Fitting a nanobody to a bacterial YdhG-like protein

A surface made of small helical side chains and exposed loops poses a mixed chemical problem. At this site on a bacterial YdhG-like domain-containing protein, a binder had to cover nonpolar alanines and prolines while accommodating the backbone groups and charges beside them.

The target sequence: MPAAMREPYATPQVAAAFSAFPDAARERLLAARTLILDVARRTEGVGAIEETLKWGQPSYATPETGSGSPIRLGIPKSDQFDWALFVHCQTELTRRFAAHYPDVFTFESARALLFRADEAIPEDALRHCIAMALTYHLRR

The starting nanobody: QLQLVESGGGLVQAGGSMRLSCAASRNIGYIYMGWHRQAPGKQRELVAKIYFRYTTYADSVKGRFTISRDNTKNTVYLQMNSLKVEDTAVYYCAAFDFEKLQWYWGQGTQVTVSS

The two are predicted to dock like this:
């Protein structure tokens, strides 16, 4: 699908941040953005996503409902990985991700899922992790 | 306002080494930064840039120059090795502010390479 079919960025600042990422990482980060927005639409209780920049990184929060813990997309510190999905290090999210998907993801401490651009995104697992983050404060 | 101050320039013999520093007035860990240079009578050109851990170099300096940064000191460095006379220029530190969508520039530091 051409890039013109993607959901518009919330601000020109977010658009500029995506444009600044290295090409291979940018394509993967844009794919992850699509997953975040799709999961938000399909998940009851999440409501509207707020897309902003935090520390120069696209950030996805749920201020309308308070349902989740923010997700950020960006470049990891490690030079062995190309892009990352960050979660708040004070949450239990990375432990929950590892419990559900012990052999799927590489983690950076309690704060990030790490990815290589030359590997396919594990979409089903990542969608579930995104849903866990966006509903972190909800009770079932 | 972001303020950038370059230092470390001067006179050096060809084949020598020099390290430029660019001190920023606020945190630069996630800011798009770079070094540019302008030789007499020429247009300003990109020398090196750093964004998070990714670096890019002009072909004319690859293998000789290294850009790095120390986020604890809000400082970006340009290590210049194997200097050539054609590296003579005023070197400018630059940063892109994503919130304002604009570039900020230092005042420049002169690097002169003599044969």
């Amino acid at each position: 699908m051409p890039a013109a079919m993607r959901e518009p960025y919330a601000t020109p600042q977010v658009a500029a941040a995506f444009s600044a990422f290295p090409d291979a990482a940018r394509e993967r980060l844009l794919a992850a953005r699509t997953l975040i927005l799709d999961v938000a639409r399909r998940t009851e209780g999440v409501g509207a996503i707020e897309e902003t920049l935090k520390w120069g990184q696209p950030s996805y929060a749920t201020p309308e409902t308070g349902s989740g813990s923010p997700i950020r997309l960006g470049i990891p510190k490690s030079d062995q990985f190309d892009w990352a999905l960050f979660v708040h290090c004070q949450t239990e999210l990375t432990r929950r991700f590892a419990a559900h998907y012990p052999d799927v993801f590489t983690f950076e401490s309690a704060r990030a899922l790490l990815f290589r651009a030359d590997e396919a995104i594990p979409e089903d697992a990542l969608r579930h992790c995104i849903a866990m983050a966006l509903t972190y404060h909800l009770r079932r | 306002q972001l303020q950038l101050v370059e230092s470390g320039g001067g006179l050096v013999q060809a084949g020598g080494s020099m390290r430029l520093s660019c001190a920023a007035s606020r945190n630069i860990g996630y800011i798009y930064m770079g070094w540019h240079r302008q030789a007499p009578g020429k247009q300003r050109e990109l020398v090196a840039k750093i964004y998070f851990r990714y670096t890019t170099y002009a072909d004319s300096v690859k293998g000789r120059f290294t850009i790095s940064r120390d986020n604890t000191k809000n400082t970006v460095y340009l290590q210049m090795n194997s200097l050539k006379v054609e590296d003579t220029a005023v070197y400018y530190c630059a940063a892109f502010d994503f919130e304002k969508l604009q570039w900020y520039w230092g005042q420049g530091t002169q690097v002169t390479v003599s044969s």

All structures and outcomes here came from a prediction model, not from measurement, and real binding may differ. Numbering is sequential along each chain and follows no antibody scheme. Every substitution was made in the binder, on the running best, and its three binding loops are called CDR1, CDR2 and CDR3.

Round 1 made R53I in CDR2. The arginine had hydrogen-bonded to the backbone of target P76, S78 and F81 and rested against S78 and D79. Computed binding went down, and the variant could not be placed reliably. Isoleucine's side chain donates no hydrogen bonds, so it probably could not hold this loop.

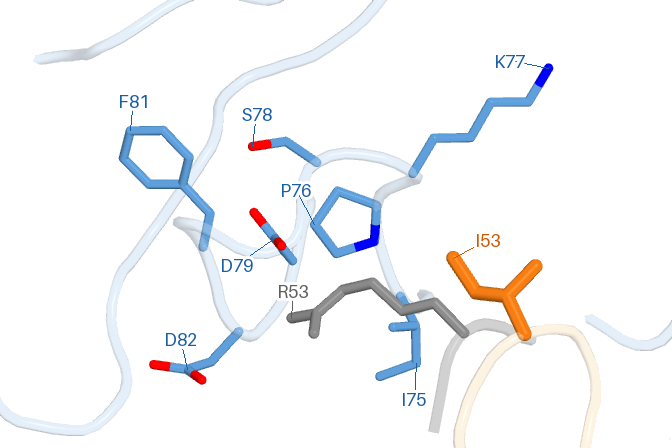
R53I beside target P76, S78, D79 and F81, with the old side chain gray, the new one orange and the target blue. Each close-up shows one of several predicted models, with close polar atoms joined by dashes; a bond that most other predictions lack is treated as absent in the text.

Round 2 tried Y54K next door, where tyrosine had touched target P22 and I75 and hydrogen-bonded to the backbone of D82. The variant came out behind in the prediction, with no dependable docking. A flexible, charged lysine was probably a poor cover for proline and isoleucine.

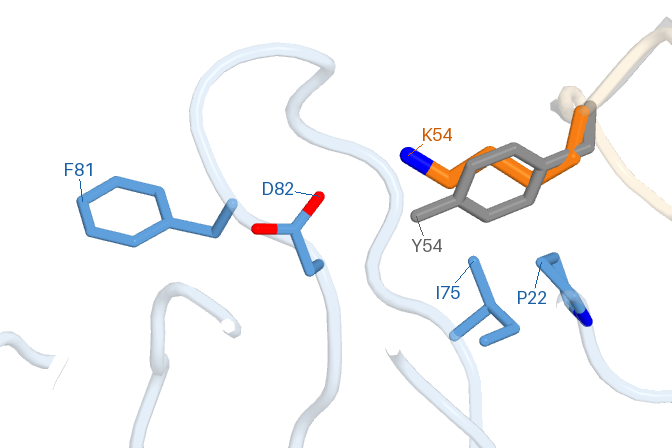
Y54K near target P22, I75 and D82.

Round 3 combined Y30M in CDR1 with Y51R, F52R and R53Y in CDR2. Y30 had met target W55 and G56, Y51 had covered A20 and F21, F52 had touched Q57 and I75, and R53 had held the loop around S78. The design was predicted to bind more weakly, and its position was uncertain. Putting charges against largely nonpolar surface may have hurt, but no substitution could be singled out.

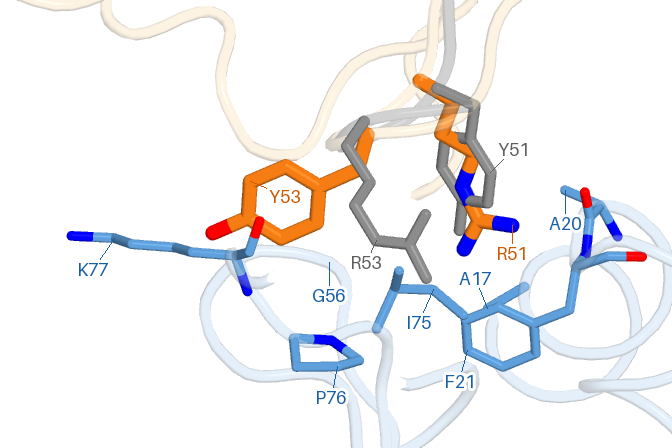
R53Y and Y51R, laid onto the earlier pose, with target A20, F21, I75 and P76.

Round 4 made Y32I in CDR1, where tyrosine had only grazed target A20. Computed binding went up, and this became the running best. Isoleucine made the same marginal contact, but binder R53 gained a salt bridge to target D82. The benefit may have been indirect, with the smaller side chain letting the binding loops settle differently.

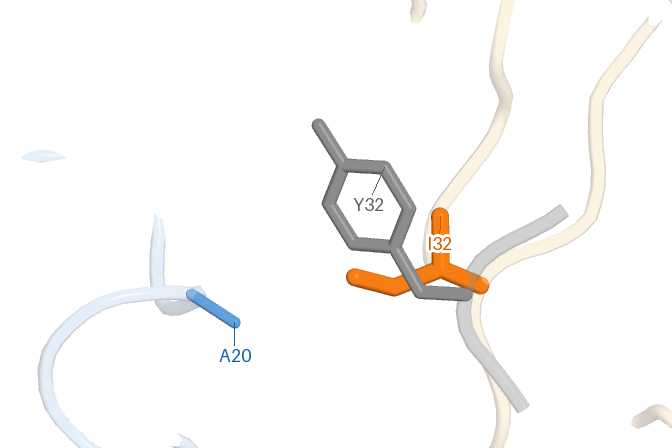
Y32I beside target A20.

Round 5 brought together I32L, Y51I, Y54W and F98L. In the running best, I32 skimmed target A20, Y51 covered A20 and F21, Y54 rested on P22, and F98 in CDR3 lay across helical A16, A17 and A20. Computed binding fell sharply, and no trustworthy complex emerged. Broad rings can cover the shallow surface that alanines offer, so losing those at 51 and 98 was one plausible cause among the four changes.

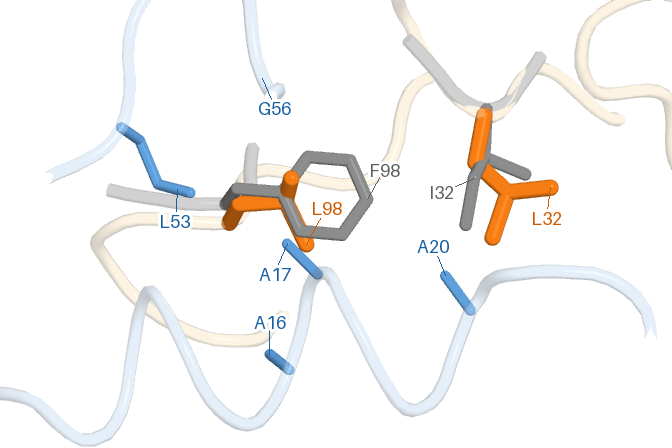
F98L and I32L, laid onto the earlier pose, with target A16, A17 and A20.

Round 6 tested Y54V, replacing the ring that lay against target P22. The variant was predicted to bind more weakly. Valine still reached P22, while binder R53 gained contact with target S78 and lost its salt bridge to D82. This suggested that the tyrosine also helped position its neighbor.

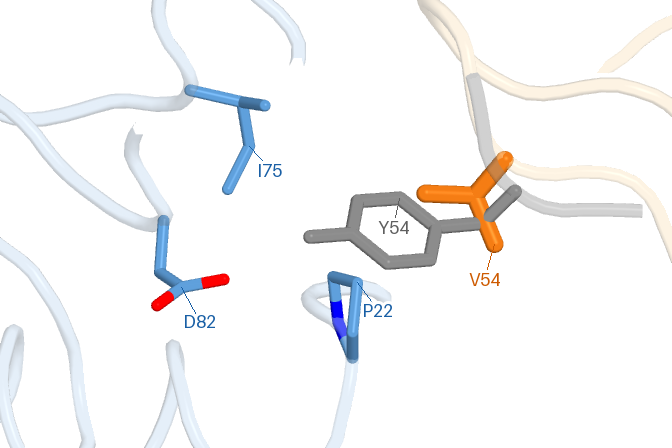
Y54V near target P22, I75 and D82.

Round 7 made Y51M alone, at the tyrosine covering target A20 and F21. It came out far behind in the prediction, without a reliable binding geometry. Methionine is nonpolar too, so the position probably needed something more particular to tyrosine, such as its flat, rigid ring.

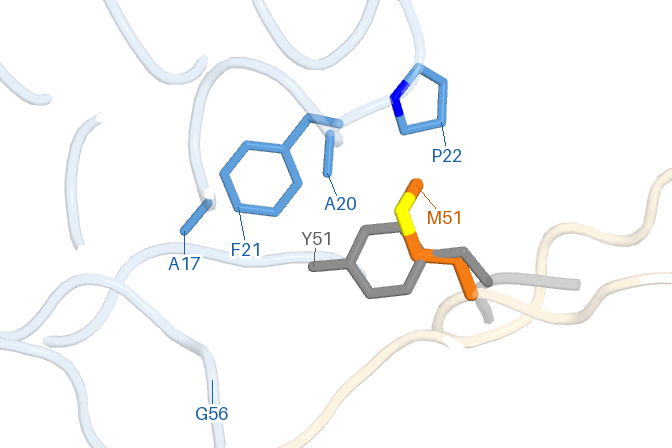
Y51M beside target A20, F21 and P22.

Round 8 introduced Y30E, where tyrosine now leaned on target W55 and Q57. Computed binding was essentially unchanged, and the running best kept Y30. Glutamate only brushed target W55 and K77. Either the ring had contributed little, or attraction to the lysine made up for its loss.

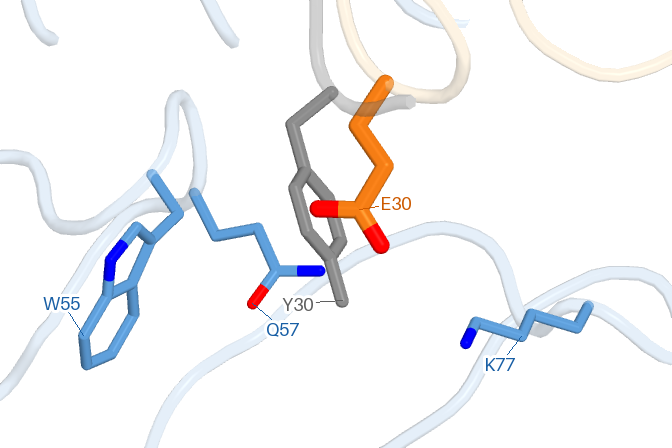
Y30E near target W55, Q57 and K77.

Round 9 made E99L in CDR3, at a residue whose backbone had hydrogen-bonded to target Q13. Computed binding went down. Leucine kept that bond, so the contacts did not explain the decline.

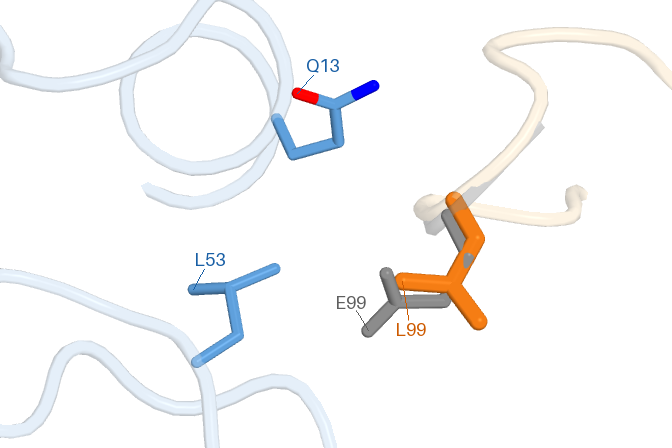
E99L with target Q13 and L53.

Round 10 tried Y54R, again at the tyrosine on target P22. The variant was predicted to bind much more weakly and had no well-defined placement. As with lysine, a long, positively charged side chain seemed a poor replacement for a ring against proline.

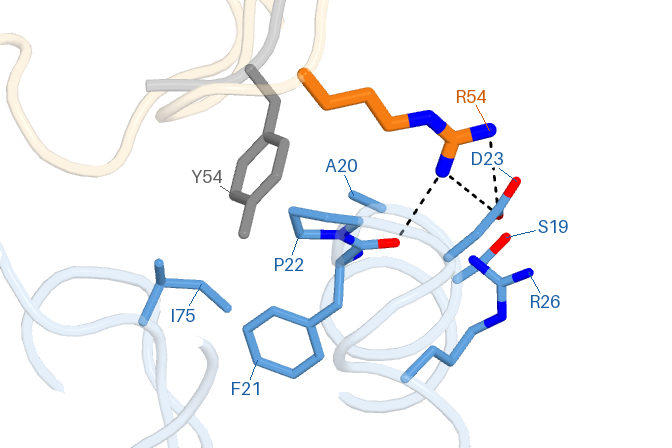
Y54R near target P22, D23, R26 and I75.

Round 11 rewrote CDR2 with Y51M, F52W, R53F and Y54S. Y51 had contacted target A20 and F21, F52 had met I75, R53 had engaged D79, F81 and D82, and Y54 had covered P22. The design came out far behind in the prediction, and its contacts could not be trusted. Y51M had been very costly alone, and removing the arginine's charge may have added to the damage.

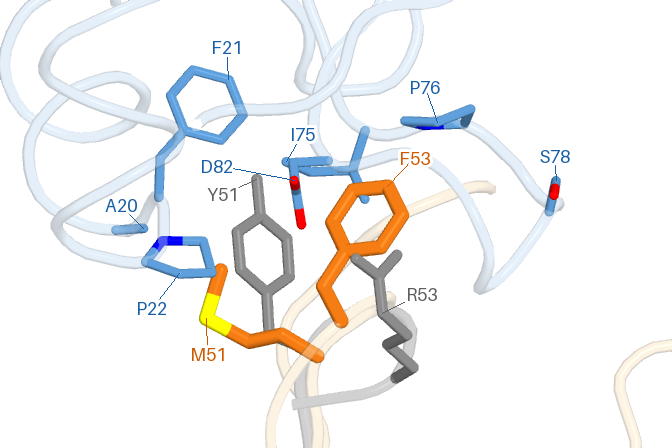
R53F and Y51M, laid onto the earlier pose, with target A20, F21, S78 and D82.

Round 12 made D97E, at a CDR3 position with no persistent target contact. Computed binding went up, and the substitution joined Y32I in the running best. The longer acid found no lasting partner either, and binder E99 lost its backbone bond to target Q13. The contacts left the gain unexplained, although a shift in the shape of CDR3 was possible.

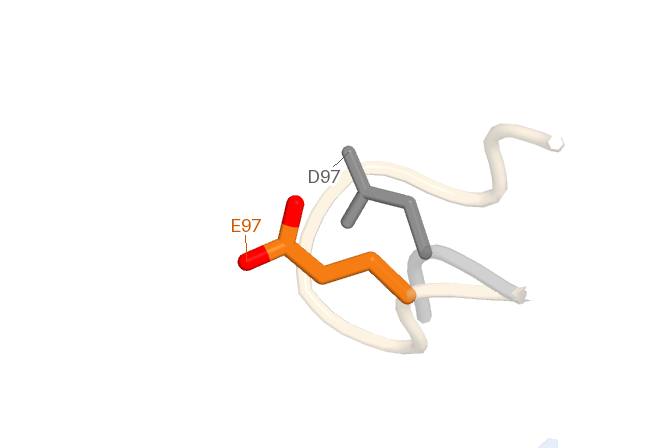
D97E, with no target residue close enough to be drawn.

Round 13 combined I31F in CDR1 with K100L, L101F and W103Y in CDR3. Of the old residues, only L101 had consistently touched the target, at P12 and Q13. The variant was predicted to bind more weakly. F101 kept those partners and added target A16, while the other three remained out of steady contact. Wider coverage of the helix did not ensure a better design, and the contacts did not show why.

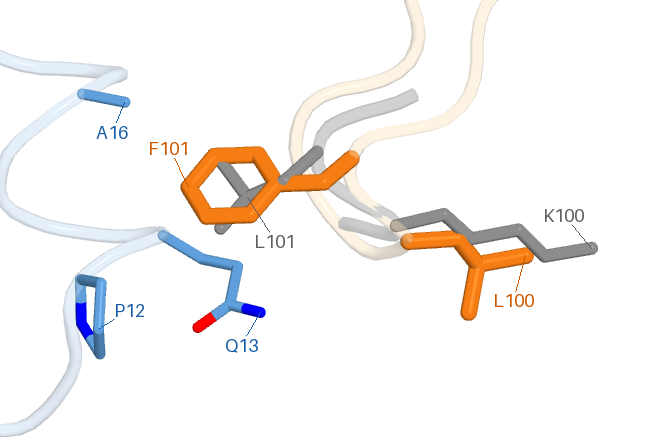
L101F and K100L with target P12, Q13 and A16.

Round 14 paired I31F and L101F with G29E and K100A. Again only L101, against target P12 and Q13, had been a regular part of the interface. This set came out ahead in the prediction, and all four substitutions were carried forward. F101 again extended to target A16, E29 in CDR1 lightly touched target K77, and F31 and A100 made no stable contact.

Since I31F and L101F appeared in both rounds, the difference lay in adding G29E, having alanine instead of leucine at 100, or keeping W103. Attraction between binder E29 and target K77 was plausible but was not tested alone.

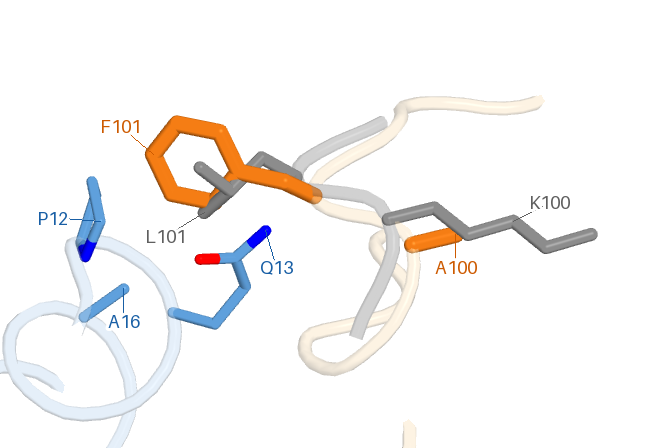
L101F and K100A with target P12, Q13 and A16.

Round 15 made I28V in CDR1 and E99D, Q102K and W103Y in CDR3. E99 by now lay against target L53 and hydrogen-bonded to the backbone of W55, while the others had no regular target partners. Computed binding went down. D99 bonded to the backbone of target W55 and G56 but no longer covered L53. The shorter side chain may have given up useful packing, though W103Y, shared with round 13, was also a suspect.

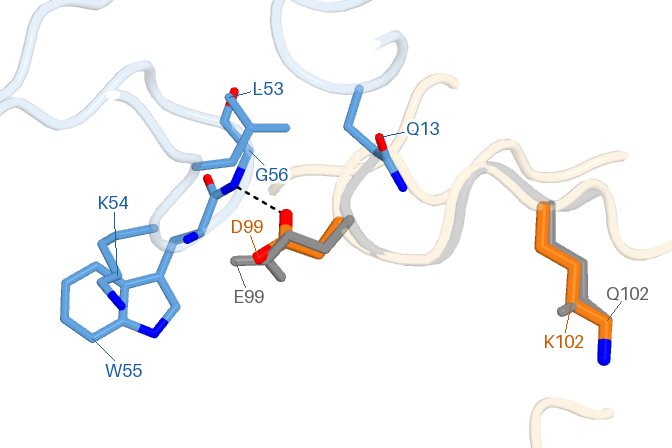
E99D and Q102K with target L53, W55 and G56.

The best design overall was therefore that of round 14, carrying G29E, I31F, Y32I, D97E, K100A and L101F. It was predicted to bind far more tightly than the start, with moderate confidence in the modelled interface.

Its sequence: QLQLVESGGGLVQAGGSMRLSCAASRNIEYFIMGWHRQAPGKQRELVAKIYFRYTTYADSVKGRFTISRDNTKNTVYLQMNSLKVEDTAVYYCAAFEFEAFQWYWGQGTQVTVSS

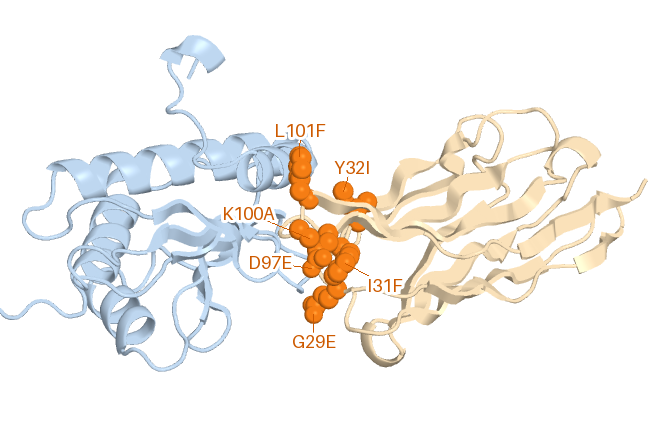
The final complex, with the target pale blue, the binder pale orange and the side chains that differ from the start as orange spheres.

Taken together, the predictions favored aromatic rings over this target's nonpolar patches: binder Y51 on A20 and F21, F52 on I75, Y54 on P22, F98 on the helical alanines, and F101 on P12, Q13 and A16. Single substitutions supported the tyrosines at 51 and 54, whereas the other three positions were changed only in groups. At the polar loop, the predictions favored arginine at binder position 53, which reached both the backbone of target F81 and the charge of D82.

They also preferred isoleucine to tyrosine at binder position 32 and favored glutamate at 97 and 99, while position 30 accepted either tyrosine or glutamate. The changes to avoid were methionine at 51, a positive or small side chain at 54, and a nonpolar replacement for R53 or E99.